# A nanobody against an alphaproteobacterial copper-binding protein

The surface we are looking at belongs to a copper-binding protein from Alphaproteobacteria. Our nanobody covers a patch made mostly of loops, with small, polar serines in one part, and aromatic rings beside a bit of helix in another. Every structure and binding outcome here comes from computation, not measurement.

Here is the target: MTRSESLMLASLALTFPAATLAGQPDWSHPMPVHVDLSSFKFAPATIRLKAGQPVLLHLVNASSGGHDFTAKDFFAAASVRSSDAAKISKGSIEVAGHQSAEVALVPKAGRYSLRCSHAFHSTLGMKGTILVQ

And here is the starting nanobody: EVQLVESGGGLVQPGGSLTLSCAASGSTFSRKSFAWYRQAPGKKRELVAGIDVDGRIGRADSVKGRFTISRDNAKNSVYLQMNSLRAEDTAVYYCAVVPPGSPGKVHWGQGTLVTVSS

Computed backbone of the complex, before any changes:
């Protein structure tokens, strides 16, 4: 009379502390924001955003020459979707002729400078403002 | 490699006109943006006018209404039409090009002297 009671394998579950996800933005429904890049302007030249509201920045260059969207302080203050972070280099998004780019971000309240850093473009008028209220 | 050769400079009276030319070498002229800069004695080189690949132009405020940049892709040439010339327009004028792969890098020609003398 021997009941083989099964070896109770107490699986020692190594409980890793769950990484606390600090304040992740909701990327499910970002507000689309359209900006046209051309020589020698951004359209619109003043971009008005709501602080803390996720946006999908849609940059379109219908011209043949390259342009960029340079806004160093704006991008530094924003929470950029991690999958889009590589599209920003030195506070700038380059958009080749006949191309577009999209970046999702949560902007921080402030007033920020916008310019194209291509030679002579901003001096000829390719600059603007980003207002985040 | 891009080479730029300016011509058409010279002595001109105030109120007169002059056309500068820039001959550009290389196989991709039509895909490049061009500009004219100038440098007066003792001053920094300043942008005068620019033209993009689509022929859109911009001009410095100091020359609006007087100077016009243009391009002729068939002749690989860029022009600066200068009208209503003033003594303050006296400078060495440089053609400049922005290569397509390097948005911050500008290549310069040798320059052509314009003298506006009463």
């Amino acid at each position: 009379m021997t009941r083989s009671e099964s070896l109770m394998l107490a699986s020692l579950a190594l409980t890793f502390p769950a990484a606390t996800l600090a304040g992740q933005p909701d990327w499910s429904h970002p507000m689309p924001v359209h900006v046209d890049l051309s020589s020698f302007k951004f359209a619109p030249a003043t971009i008005r955003l709501k602080a803390g509201q996720p946006v999908l920045l849609h940059l379109v260059n219908a011209s043949s020459g390259g342009h960029d969207f340079t806004a160093k302080d704006f991008f530094a203050a924003a929470s950029v979707r991690s999958s889009d972070a590589a599209k920003i280099s030195k506070g700038s998004i380059e958009v080749a002729g006949h191309q577009s780019a999209e970046v999702a971000l949560v902007p921080k309240a402030g007033r920020y400078s916008l310019r194209c850093s291509h030679a002579f473009h901003s001096t000829l008028g390719m600059k603007g403002t980003i207002l985040v209220q | 490699e891009v080479q730029l050769v300016e011509s058409g400079g010279g002595l001109v009276q105030p109120g007169g006109s002059l056309t500068l030319s820039c001959a550009a070498s290389g196989s991709t002229f039509s895909r490049k943006s061009f500009a004219w800069y100038r440098q007066a004695p003792g001053k920094k080189r300043e942008l005068v006018a620019g033209i993009d690949v689509d022929g859109r132009i911009g001009r410095a405020d100091s020359v609006k209404g007087r100077f016009t940049i243009s391009r002729d892709n068939a002749k690989n040439s860029v022009y600066l039409q200068m009208n209503s010339l003033r003594a303050e327009d006296t400078a060495v004028y440089y053609c400049a090009v922005v290569p397509p792969g390097s948005p911050g890098k500008v290549h310069w020609g040798q320059g052509t002297l314009v003298t506006v003398s009463s």

Numbering runs sequentially along each chain, without an antibody scheme. In the binder's CDR2, D52 hydrogen-bonds to target S39, and D54 to target S64. Binder S33, A35, L47 and V98 gather around target F120, while P103 in CDR3 rests against target H118. This design is the current lead as we begin, and each variant is built on and compared with the lead of the moment.

1. A35L/D52T gives a predicted loss. In the current lead, A35 lies against target F120 and D52 bonds to target S39. The variant cannot be placed reliably on the target, so we cannot tell which edit is responsible.

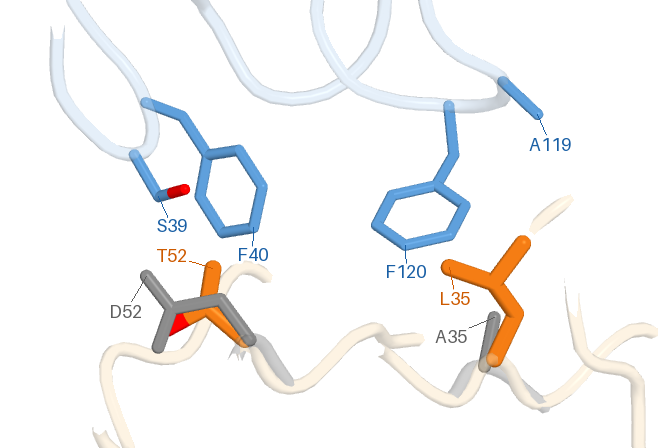
A35L/D52T laid onto the earlier pose near target S39 and F120, with old side chains gray, new ones orange and target residues blue. Throughout, dashed lines are the polar contacts of just the one model drawn; some don't hold up in repeat predictions, and the text doesn't count them.

2. A35Y/I57Y is computed to be neutral, and we keep the current lead. Y35 retains target F120 and reaches target L124, while position 57 stays peripheral. Binder R59 adds a backbone hydrogen bond to target L124, and binder D61 a salt bridge to target K127, without net benefit.

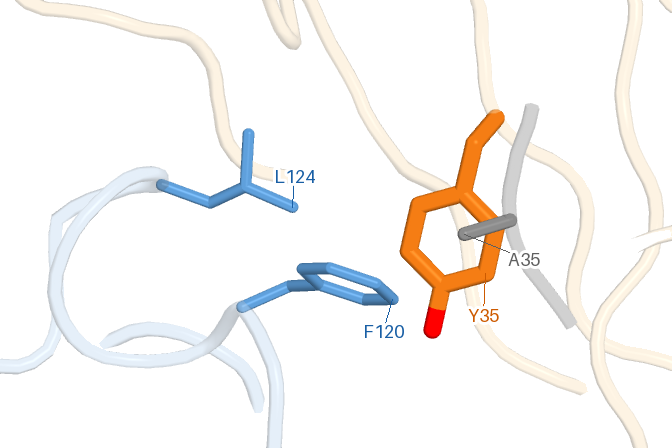
A35Y beside target F120 and L124.

3. R56V/S102H is expected to help, and becomes the current lead. Valine leans on target S39 as arginine did, and position 102 has no lasting contact either way. A short, uncharged side chain may be cheaper to bury at 56, but neither edit is tested alone.

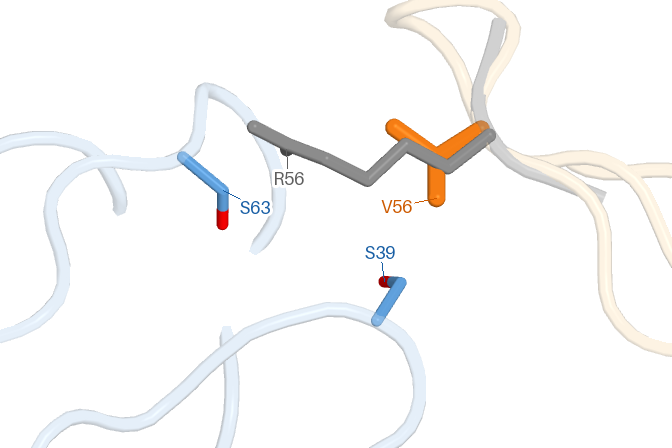
R56V beside target S39 and S63.

4. F34W/D54L is predicted to be very damaging, leaving no dependable pose. Binder F34 only grazes target F120, but D54 hydrogen-bonds to both the side chain and backbone of target S64. Leucine's side chain cannot do that, though the bulky tryptophan may also contribute.

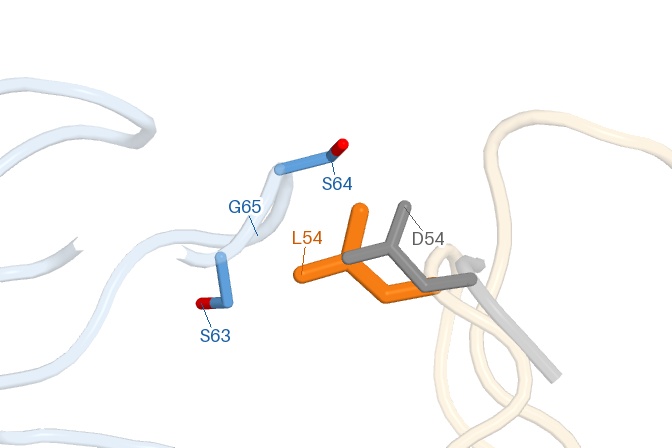
D54L laid onto the earlier pose near target S63, S64 and G65.

5. With D52N/V56Y we get a large predicted loss. Both original residues touch target S39, and the variant finds no convincing placement. Removing the charge at 52 or crowding the serine with a ring could each explain it.

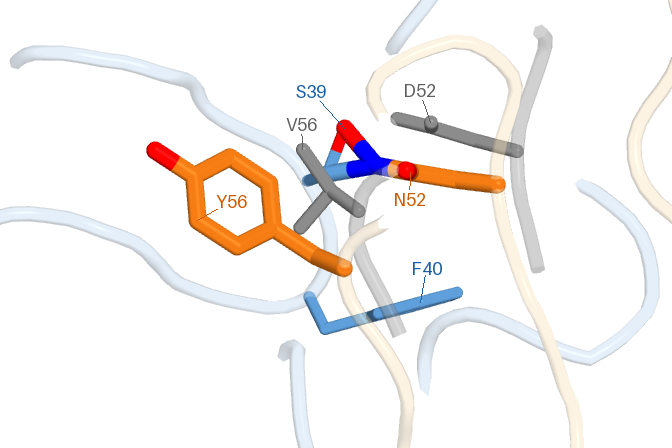
D52N/V56Y with target S39 and F40.

6. D54I alone is expected to make a much weaker binder. No trustworthy pose emerges, and this time a single edit is responsible. The likely cause is a branched hydrocarbon sitting where aspartate accepted hydrogen bonds from target S64.

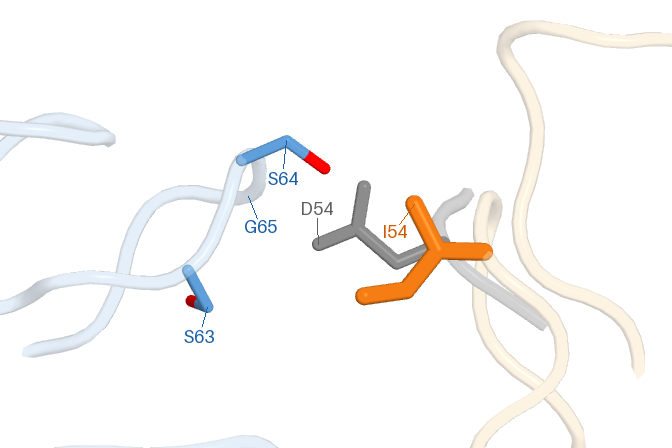
D54I with target S63, S64 and G65.

7. D52E is predicted to be tolerated, with no real change, and is not kept. The longer acid still touches target S39, reaches target F40 and moves its hydrogen bond to target H121. Meanwhile, binder D54 lets go of target S64, so the new contacts may simply offset the old.

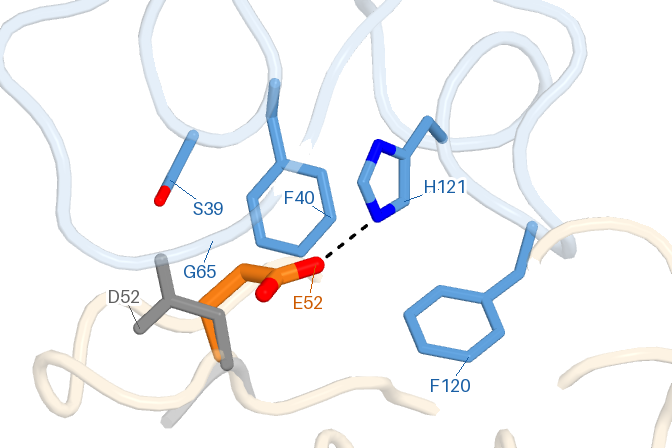
D52E among target S39, F40 and H121.

8. P99L brings a large predicted gain and gives us a new current lead. Neither residue holds a steady contact with the target, so contacts do not explain this. Perhaps removing proline's backbone restriction lets CDR3 settle more comfortably.

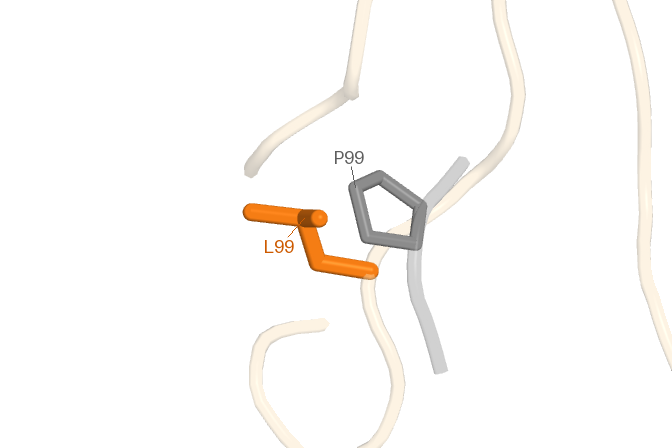
P99L, with no target residue close enough to draw.

9. D54A/V106L is computed to be strongly unfavorable, and its placement is uncertain. Binder V106 merely brushes target A119, whereas alanine at 54 removes the group that bonds to target S64. Given D54I, we suspect position 54, where even a small replacement may not do.

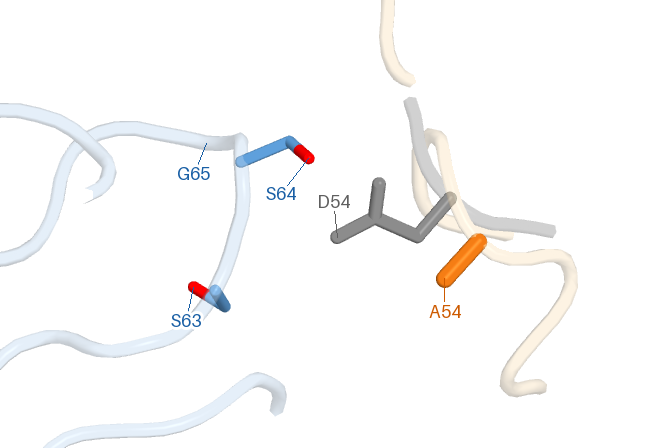
D54A with target S63, S64 and G65.

10. G50M/R59E is expected to hurt badly. Methionine presses against target F40, F120, H121 and L124, where glycine hardly reached, and position 59 still skims target L124. Other contacts form, but binder D52 loses its packing against target S39, and binder P103 against target H118. The added bulk may shift the whole fit.

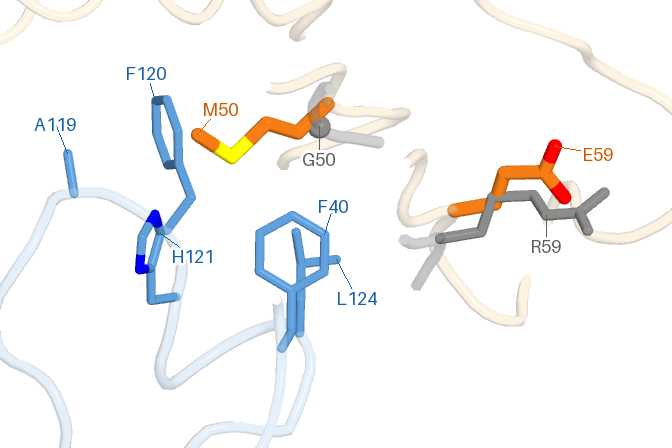
G50M/R59E near target F40, F120, H121 and L124.

11. V53L/G101Q is predicted to be advantageous, and both edits join the current lead. Leucine keeps valine's contact with target S64 and extends to target G65, while position 101 stays without a stable partner. Covering the glycine's backbone plausibly helps, although we cannot separate the edits.

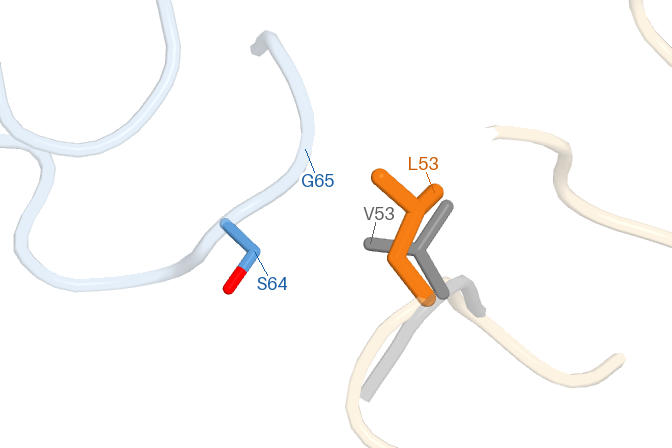
V53L beside target S64 and G65.

12. For L53H, the predicted loss is large. Histidine holds on to target G65 but gives up target S64, and a gained contact between binder S33 and target F120 does not compensate. A flat, polar ring seems to fit here less well than leucine.

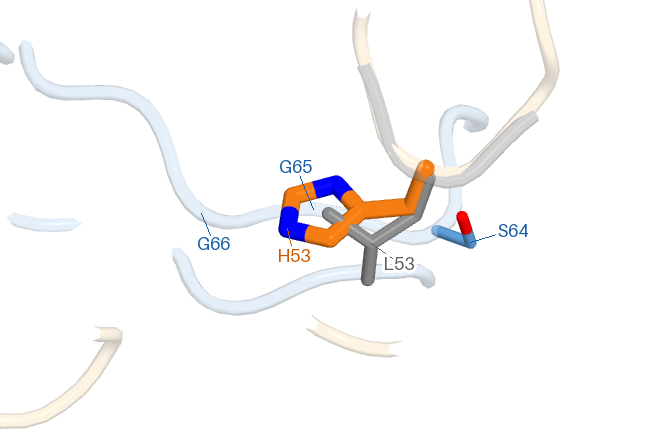
L53H beside target S64, G65 and G66.

13. R59Y/P103K is expected to be a far weaker binder. Position 59 remains marginal. In the current lead, P103 touches target H118 and shares a backbone hydrogen bond with target A119. Lysine keeps the former and adds a salt bridge to target D68, but that backbone bond goes, as does binder D52's packing against target S39. The charge pair apparently cannot repay those costs.

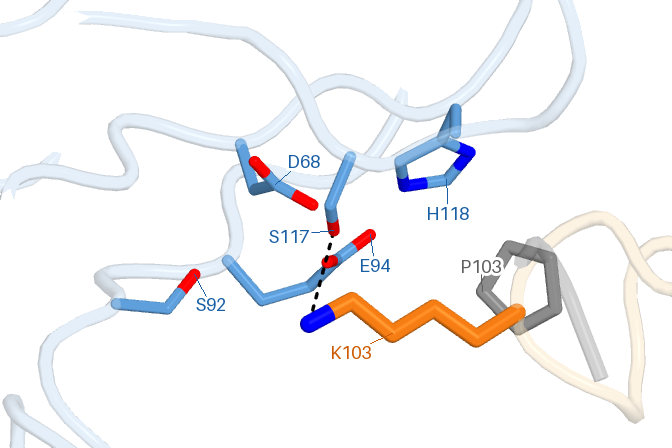
P103K near target D68, S117 and H118.

14. D54S/V56L is computed to be highly unfavorable, with no reliable pose to inspect. Serine can hydrogen-bond, but it is shorter than aspartate and uncharged, so it may fail to hold target S64. Leucine could also disturb the fit V56 has against target S39.

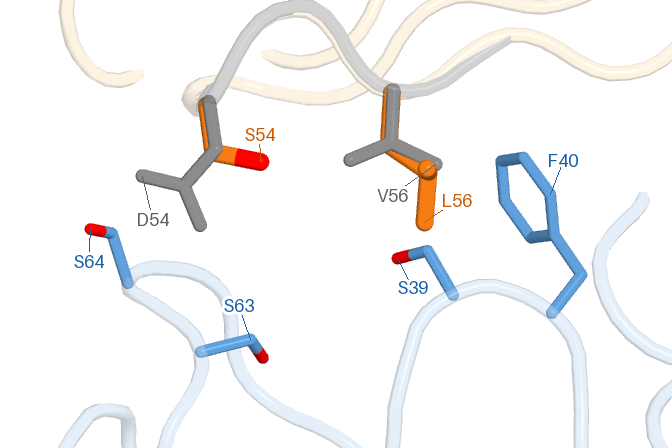
D54S/V56L laid onto the earlier pose near target S39 and S64.

15. G50Y/I57L produces a steep predicted loss. Both original residues sit at the fringe of target F40, with G50 also near target F120 and L124. The variant has no settled placement, but as with methionine, we suspect too much bulk at 50.

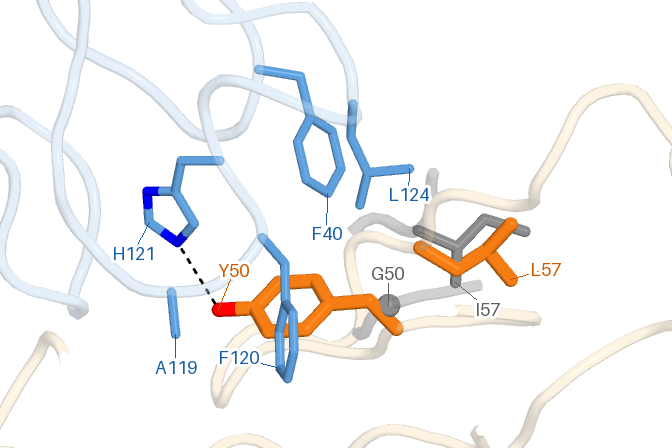
G50Y/I57L with target F40, F120 and L124.

16. D54S/P103S is predicted to be severely damaging. It changes both the CDR2 residue bonded to target S64 and the CDR3 residue lying on target H118 and A119. No credible pose results, and either edit might suffice.

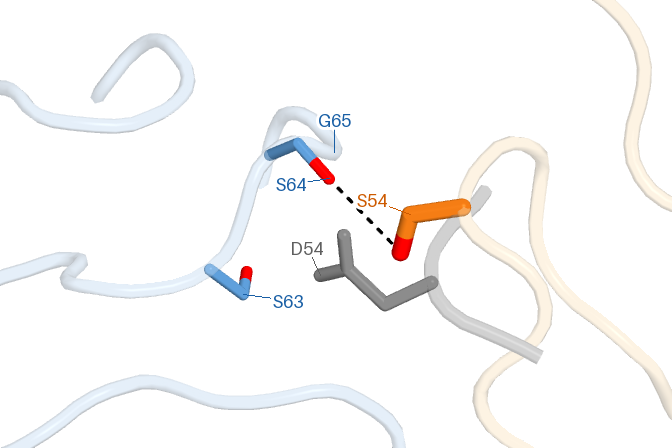
D54S with target S63, S64 and G65.

17. L53P/P103G is expected to hurt greatly. Proline at 53 still covers target S64 and G65, but glycine at 103 loses target H118 and A119 and only grazes target S117. Binder V98 picks up target A119. A looser CDR3 is a plausible cause, though proline may also strain CDR2.

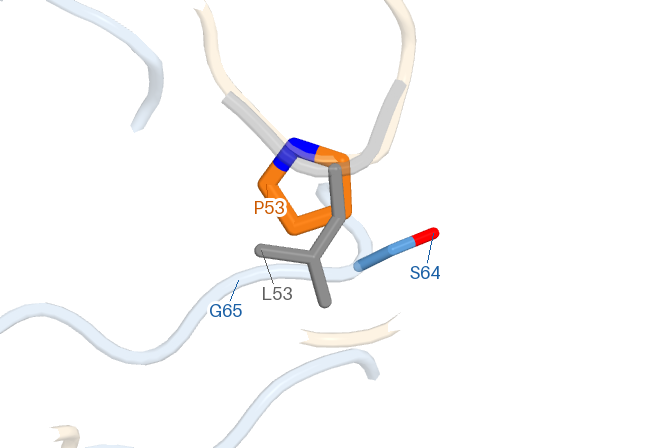
L53P beside target S64 and G65.

The best design of the series is variant 11, which carries V53L/R56V/P99L/G101Q/S102H and is expected to be a much stronger binder than the start. Its interface is modelled with confidence.

Here is its sequence: EVQLVESGGGLVQPGGSLTLSCAASGSTFSRKSFAWYRQAPGKKRELVAGIDLDGVIGRADSVKGRFTISRDNAKNSVYLQMNSLRAEDTAVYYCAVVLPQHPGKVHWGQGTLVTVSS

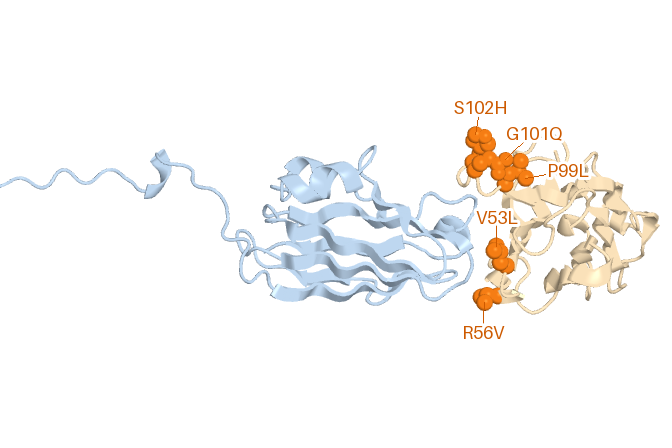
The final complex, with the target pale blue, the binder pale orange and side chains that differ from the start as orange spheres.

So what does this target want? At its serine loops, the predictions favor hydrogen-bonding acids: binder D54 against target S64, and D52 against target S39, with glutamate tolerated at 52. Beside these they favor aliphatic side chains, L53 over target S64 and G65 and V56 on target S39, though each arrives with a second edit.

Around target F120, the favored surface is hydrophobic, made of binder A35, L47 and V98, with L47 also covering target T123 and L124. In CDR3, the predictions favor proline at 103, against target H118 and A119, but leucine over proline at 99, the only gain traced to a single edit.

They argue against replacing D54 or P103, putting histidine at 53, or enlarging G50, although the evidence at 50 and 103 comes only from paired edits. They also give us little reason to pursue new contacts at the expense of those already in place.